Fitting a nanobody to ribosomal protein bS6

The target was bS6, a protein of the small ribosomal subunit, from an unclassified bacterium of the candidate division Zixibacteria. The site spanned one face of a helix and the strand beside it.

Target sequence: MRKYESTYILDPSLEANTIEERITKFNSTIISNGGNIIKLDRWGVRNLAYPIAGKSQGFYVLTLFEGKKETLVELERAYRLDEQVLRHLTIVLEKKQLKVLEKARESAPQA

Starting nanobody: EVQLVESGGGLVQAGGSLRLSCVASGIHSTLGWVAWYRQPPGNERDWVATITPDHKNYADSVKGRFTVSRDNAKNTLYLQMNSLEPEDTATYYCWDIMKDIWGQGTLVTVSS

Predicted complex (target, then binder):
């Protein structure tokens, strides 16, 4: 089991229910492939560094999860097959990186 | 506001069993995606088990000993812990994954 940080960006024009359906779908992919979810952050609409599919913004979701290699493979496949996913990036976390992320979460902006 | 409440912790000898409960307090709350975590004394929180409408997953250290279940009529989740070991000593928390709500925890102490 390895820990991963996965960020994906959805079409910012999606309705809230459709966004939640996608979050549920990708979380289900993690769970059904032997993973577990450590943290789910809905960062919301943010500017893109460059336009994607004519969009200058995207709805960002960050998921911290633990899983096997198959968990990662199936999650990335699910991202690639979903037309509403504008971009995604998943990285493996080492213990040092996890401590940095946990401190940042404790200092995150209040609502 | 919705809050999660764990109960069922206590002192038990190794080899014994306990059943923990997790219930949402507040109106219109529904438990769908819940993970159990535990925090051993002086250590980080560790994942124990996850239950969703469709799946149940367990950490390797608890497979075959712990079982999660759901009672939708009572809006309650259970963690059945069998064959307890001293290493299972921890404060156990339930976490509503989708709402990002944690319970206050219930202490389990397993004596050798």

Residues are numbered sequentially along each chain, without an antibody numbering scheme. All structures and changes in binding described here were computed, and none was measured.

At the start, the binder's CDR1 and CDR2 lay against the target helix around Ile31, while CDR3 reached along the strand from Ile37 to Arg42. Each trial made replacements in the template, the best binder design up to that point.

1. Asn57 to Val with Met98 to Phe gave a far poorer predicted binder. In CDR2, Asn57 had hydrogen-bonded to the target backbone at Ile31 and Gly35, which a valine side chain cannot do. In CDR3, Met98 had rested against the target's Ile23 and Leu40, where a rigid ring may fit less easily. No reliable binding pose emerged.

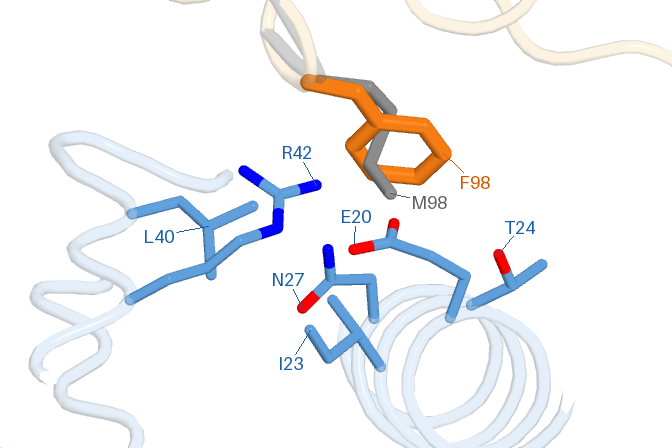
Met98 to Phe overlaid on the template's pose near target Ile23, Leu40 and Arg42, with the old side chain gray, the new one orange and target residues blue. These views use one predicted model apiece and draw its polar contacts as dashes; the text follows the consensus of the predictions, so the two can differ.

2. His55 to Ser and Trp95 to Leu scored far below the template, leaving the pose uncertain. His55 in CDR2 had touched the target's Ile31 and Ser32, and Trp95 in CDR3 had covered its Ile37, Ile38 and Lys39. Both replacements were smaller and may have left those surfaces poorly covered.

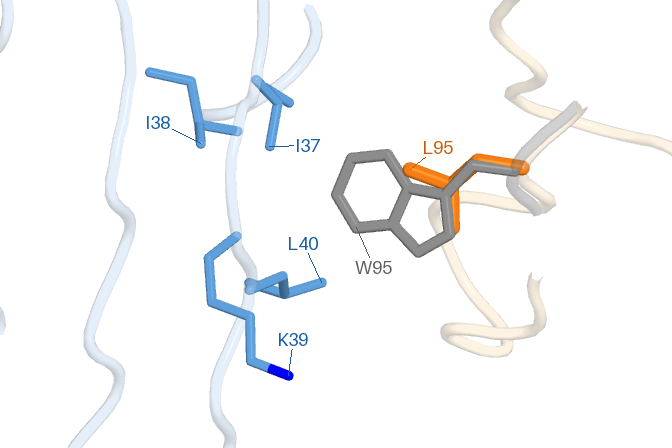
Trp95 to Leu overlaid on the template's pose, beside target Ile37, Ile38 and Lys39.

3. Thr50 to Ile, Thr52 to Asn and Asp100 to Gly were strongly disfavored by the calculation, which settled on no pose. In CDR2, Thr50 had only grazed the target's Ile31 and Asn36, while Thr52 leaned on Ile31. Asp100 in CDR3 had no lasting contact. A more polar neighbor may have suited Ile31 poorly, though glycine could also have loosened CDR3.

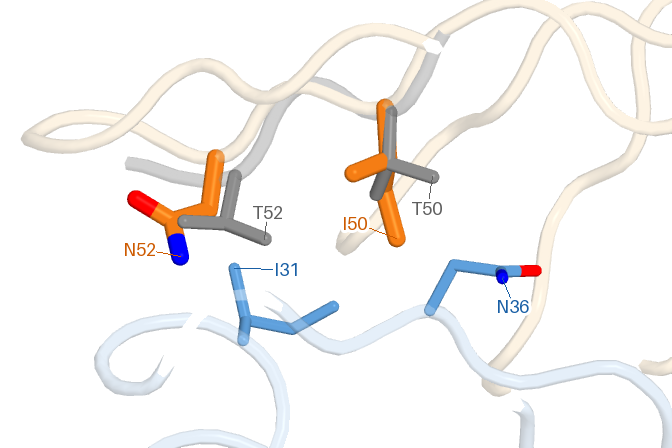
Thr50 to Ile and Thr52 to Asn on the template's pose, with target Ile31 and Asn36.

4. With Trp33 to Tyr, Thr52 to Ser and Asn57 to Ser, predicted affinity decreased sharply. Trp33 in CDR1 had spread across the target's Thr24, Asn27, Ser28 and Ile31. All three side chains shrank, and serine may have been too short to keep Asn57's backbone hydrogen bonds. Without a dependable pose, the cause stayed open.

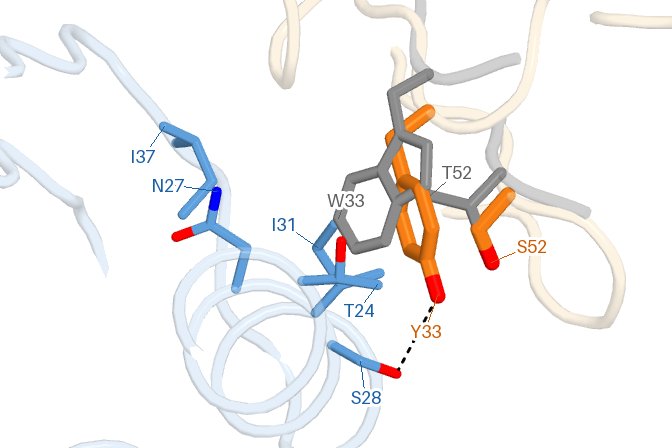
Trp33 to Tyr and Thr52 to Ser near target Thr24, Asn27, Ser28 and Ile31.

5. Asn57 to Glu and Trp95 to Glu made a much poorer predicted binder, with no convincing placement. Glutamate cannot donate hydrogen bonds to backbone carbonyls as asparagine can. At position 95 it put a charge where a ring had met the target's Ile37 and Ile38, a likely cost even with Lys39 nearby.

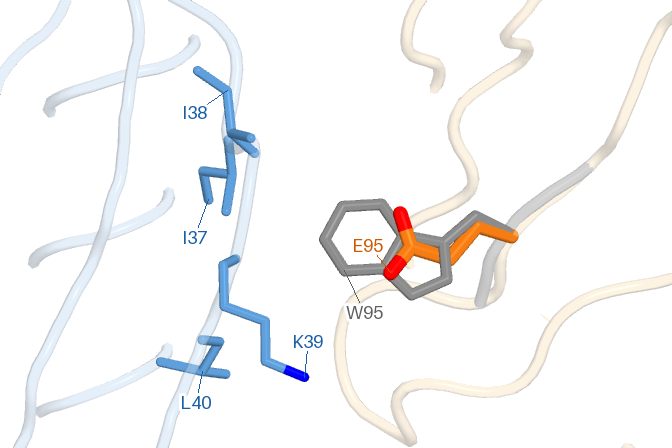
Trp95 to Glu on the template's pose, alongside target Ile37, Ile38 and Lys39.

6. Thr30 to Asn with Trp33 to Leu scored above the template and took its place. Position 30 in CDR1 made no steady contact before or after. Leu33 kept only the target's Asn27 and Ile31. Meanwhile, the binder's Asn57 gained contact with Gly34, Met98 exchanged Leu40 for Thr24, and Trp95 lost Lys39. A less bulky residue at 33 may have let the loops settle differently, although Asn30 could have contributed.

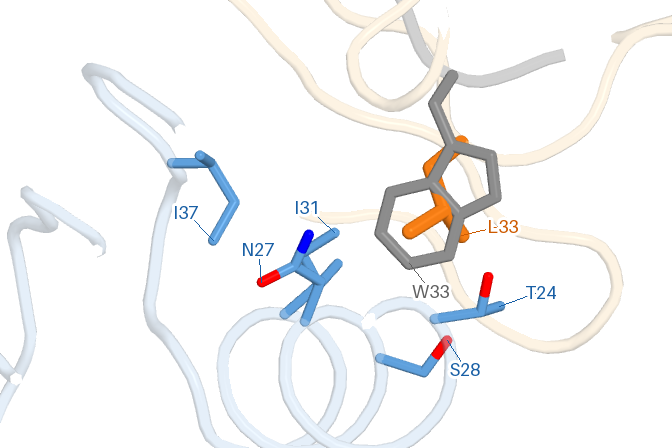
Trp33 to Leu facing target Thr24, Asn27, Ser28 and Ile31.

7. Thr50 to Met, Thr52 to Tyr and Asn57 to Glu scored far below the new template. Both threonines had sat against the target's Ile31, and Asn57 had bonded to the backbone of Gly34 and Gly35. Larger residues probably crowded this end of the helix, but no trustworthy pose was available to show it.

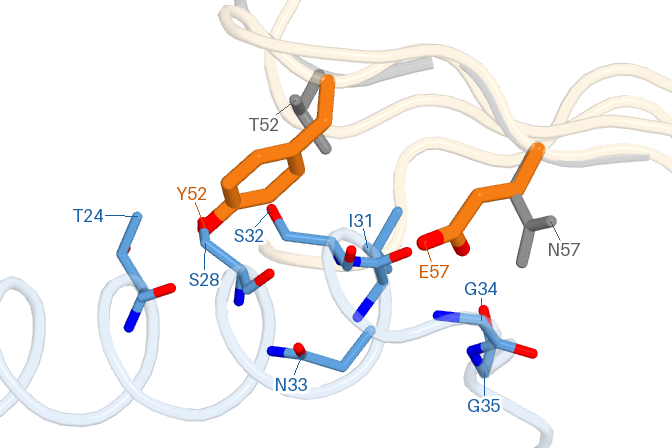
Asn57 to Glu and Thr52 to Tyr on the template's pose, near target Ile31, Gly34 and Gly35.

8. Ile97 to Phe with Met98 to Val greatly decreased predicted affinity and left no clear pose. Ile97 in CDR3 had met the target's Ile37, while Met98 touched Ile23 and Thr24 and made a backbone hydrogen bond to Arg42. Both new residues were hydrophobic, suggesting that shape mattered as well.

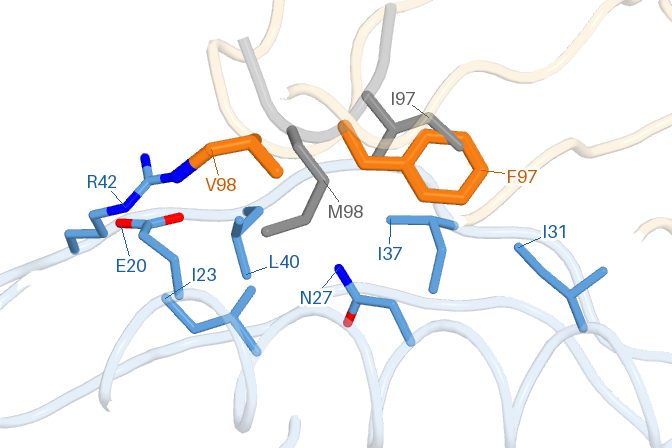
Met98 to Val and Ile97 to Phe among target Ile23, Ile37 and Arg42.

9. Leu33 to Phe, His55 to Val and Lys99 to Ser produced a poorer predicted binder. Phe33 added the target's Thr24 and Ser28 to leucine's contacts, and Val55 still touched Ser32. Position 99 in CDR3 made no steady contact either way, while Asn57 lost its packing on the target's Gly34. Wider coverage of the helix did not ensure a better result.

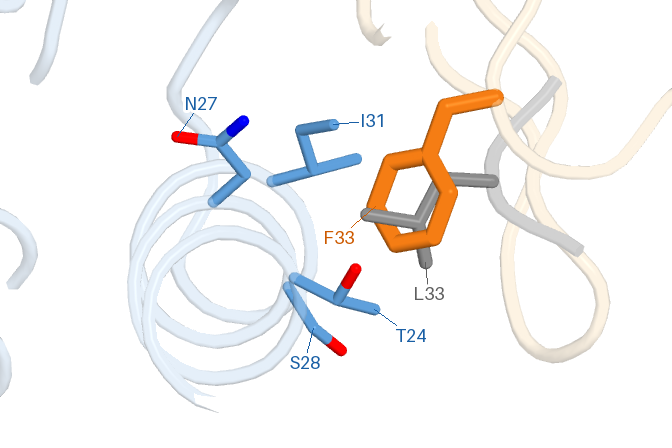
Leu33 to Phe against target Thr24, Asn27, Ser28 and Ile31.

10. The calculation strongly disfavored Leu33 to Thr with Ile97 to Met and could not place the binder reliably. Threonine offered less hydrophobic surface to the target's Ile31, while methionine changed the compact, branched shape that had met Ile37. Either could have been responsible.

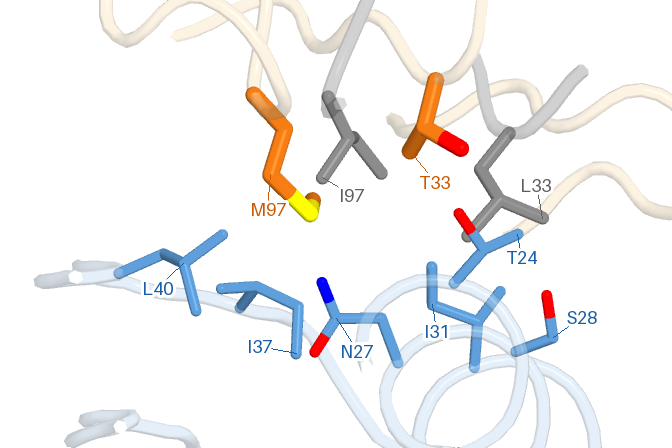
Ile97 to Met and Leu33 to Thr near target Asn27, Ile31 and Ile37.

11. Leu33 to Ala and Thr50 to Ile scored far below the template, with the pose unresolved. Both original residues had touched the target's Ile31. Alanine probably left a gap on one side of it, while isoleucine added bulk and removed a hydroxyl on another.

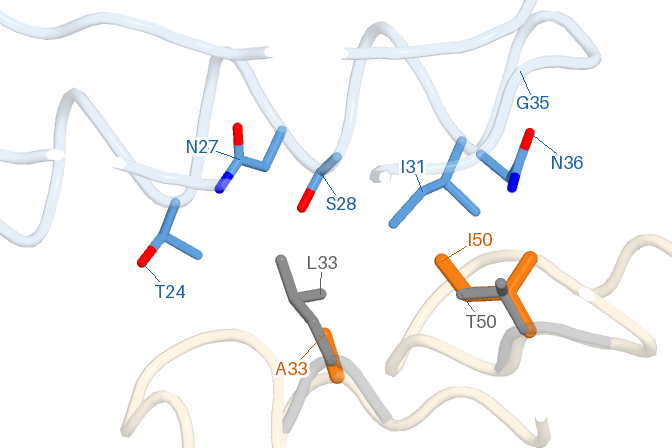
Thr50 to Ile and Leu33 to Ala on the template's pose, around target Ile31 and Asn36.

12. After His55 to Tyr and Met98 to Pro, predicted affinity fell steeply and no credible pose remained. Tyrosine put a larger ring by the target's Ser32. Proline gave up methionine's reach toward Ile23, and its lack of a backbone NH may have disrupted the bond to Arg42.

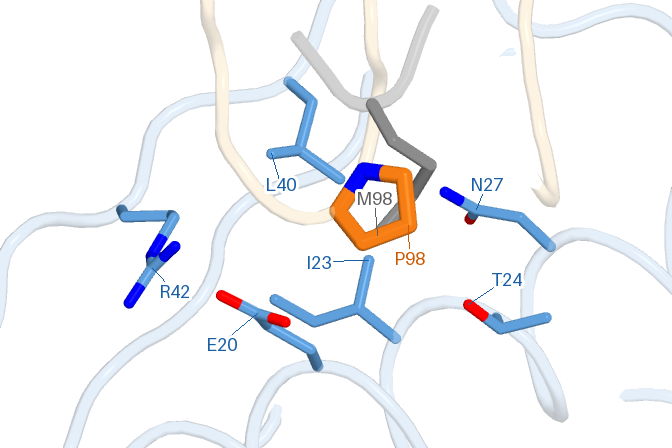
Met98 to Pro beside target Ile23, Thr24 and Arg42.

13. His55 to Thr, Ile97 to Pro and Met98 to Ala gave a far poorer predicted binder of uncertain orientation. The residues that had met the target's Ser32, Ile37 and Ile23 all became shorter, and proline may also have bent CDR3 away from the strand.

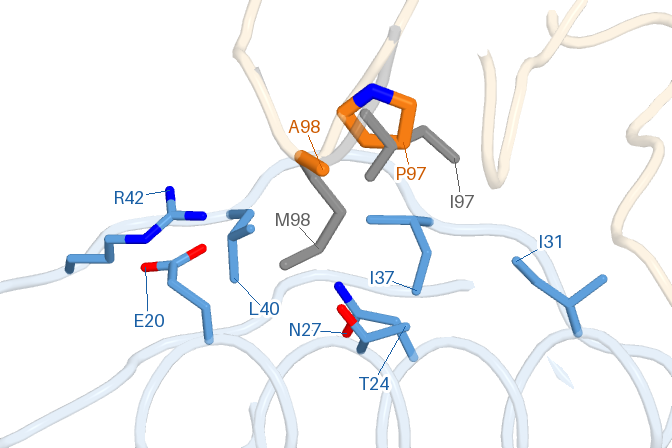
Met98 to Ala and Ile97 to Pro on the template's pose, near target Thr24, Ile37 and Arg42.

14. Thr50 to Val with His55 to Leu was heavily disfavored by the calculation, yielding no firm pose. Threonine had touched the target's Ile31 and histidine its Ser32. Valine nearly matches threonine in shape, and both replacements removed hydrogen-bonding groups, so lost polarity was a plausible cause.

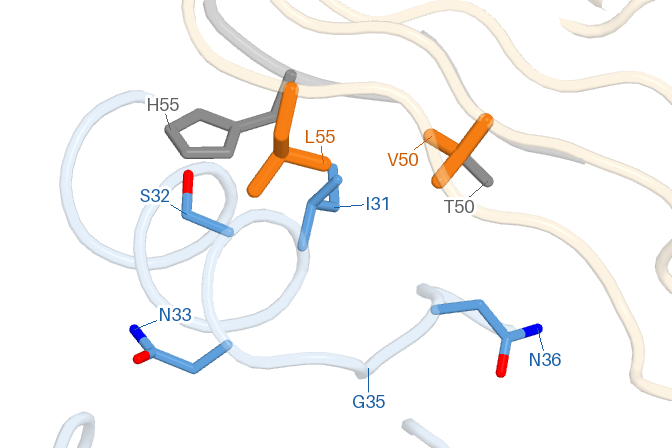
His55 to Leu and Thr50 to Val on the template's pose, with target Ile31, Ser32 and Asn36.

15. Leu33 to Phe with His55 to Arg scored below the template. Phe33 again spanned the helix, Arg55 touched the target's Ile31 as well as Ser32, and Trp95 regained Lys39. However, Thr50 lost the target's Ile31 and Asn57 its packing on Gly34. As in trial 9, the ring may have shifted CDR2, but position 55 changed both times too.

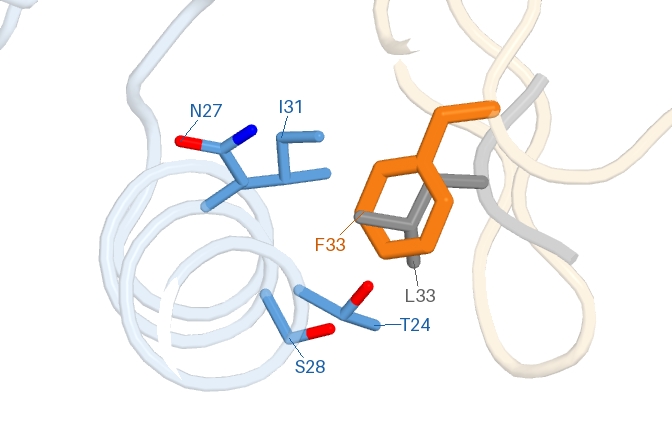
Leu33 to Phe with target Thr24, Asn27, Ser28 and Ile31.

16. Leu33 to Met, Thr52 to Ser and Trp95 to Tyr gave a better predicted binder, which became the template. Met33 reached the target's Thr24, Asn27, Ser28 and Ile31, as phenylalanine had, but with a flexible chain that may have fitted more easily. Ser52 stayed on Ile31, and Tyr95 only brushed the strand that tryptophan had pressed against. The binder's Thr50 and framework Trp47 gained hydrogen bonds to the target's Asn36, and Trp47 also reached Met1. Framework Tyr37 lost its bond to the target's Ile37 backbone. No single replacement could be credited.

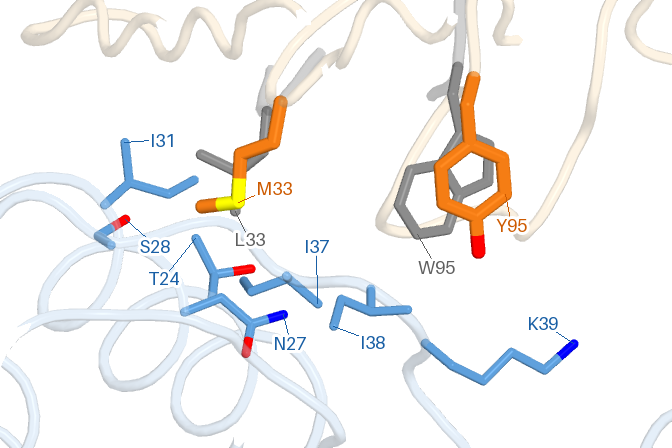
Leu33 to Met and Trp95 to Tyr, with target Thr24, Asn27, Ser28, Ile31 and Ile37 to Lys39.

17. Thr50 to Lys and Met98 to Ile decreased predicted affinity greatly, and the pose became unreliable. Thr50 had both touched the target's Ile31 and bonded to Asn36, a role seemingly ill-suited to a long, charged residue. Branched isoleucine may not have matched methionine's reach across the target's Ile23, Thr24 and Leu40.

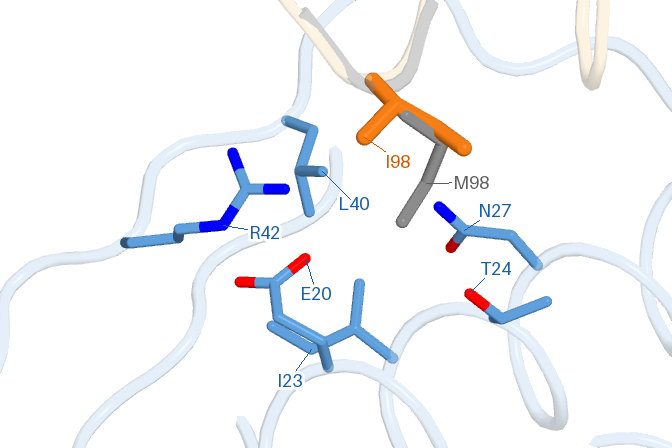
Met98 to Ile on the template's pose, among target Ile23, Thr24, Leu40 and Arg42.

18. Met33 to Leu, Ile97 to Val and Met98 to Ser scored far below the template, without a well-defined pose. Leucine had worked at 33 earlier, so suspicion fell mainly on CDR3, where valine offered less to the target's Ile37 and serine removed the hydrophobic chain between Ile23 and Leu40.

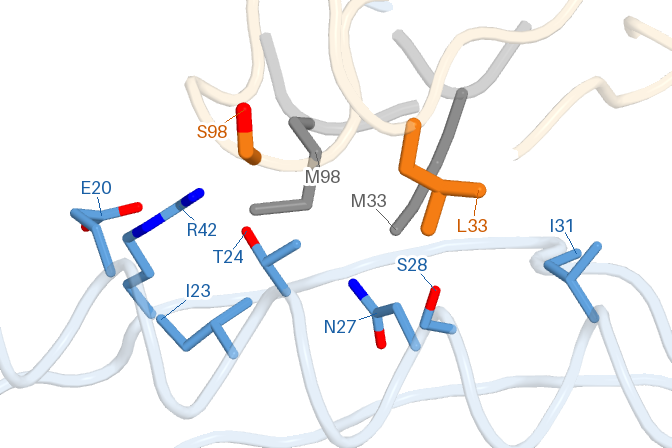
Met33 to Leu and Met98 to Ser near target Ile23, Thr24, Ile31 and Arg42.

The best design came from trial 16, carrying Thr30 to Asn, Trp33 to Met, Thr52 to Ser and Trp95 to Tyr. It was a far better predicted binder than the start, with a confidently modelled interface.

Final nanobody: EVQLVESGGGLVQAGGSLRLSCVASGIHSNLGMVAWYRQPPGNERDWVATISPDHKNYADSVKGRFTVSRDNAKNTLYLQMNSLEPEDTATYYCYDIMKDIWGQGTLVTVSS

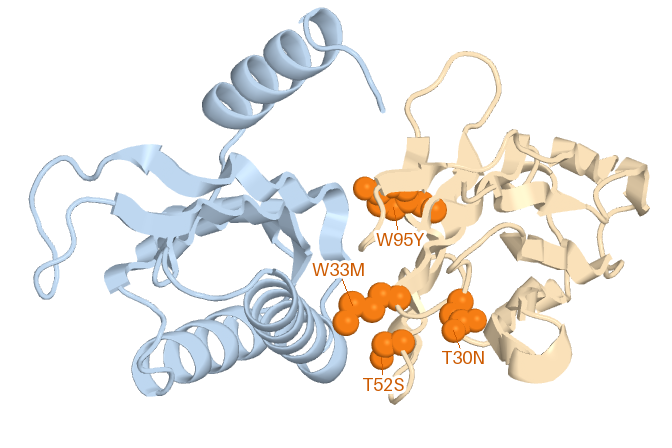
The final complex, with the target pale blue, the binder pale orange and side chains that differ from the start as orange spheres.

On the target helix, the predictions favored a medium-sized, nonaromatic hydrophobic residue at binder position 33, with methionine covering Thr24, Asn27, Ser28 and Ile31. In CDR2 they favored small hydroxyl-bearing residues at 50 and 52 against the target's Ile31, His55 hydrogen-bonding to Ser32, and Asn57 bonding to the backbone at the helix end. The target's Asn36 drew hydrogen bonds from the binder's Tyr37, Trp47 and Thr50.

Along the strand, they favored Ile97 against the target's Ile37, and Met98 reaching Ile23, Thr24 and Leu40 while its backbone bonded to Arg42. Position 95 accepted tyrosine despite little contact, and the binder's Asp100 ended in a salt bridge with the target's Lys39.

The predictions argued against very small residues at 33, bulk or charge at 50, and replacing Asn57, Ile97 or Met98, since every variant altering one of those three lost its pose. Because replacements always came in groups, each of these preferences remains an inference.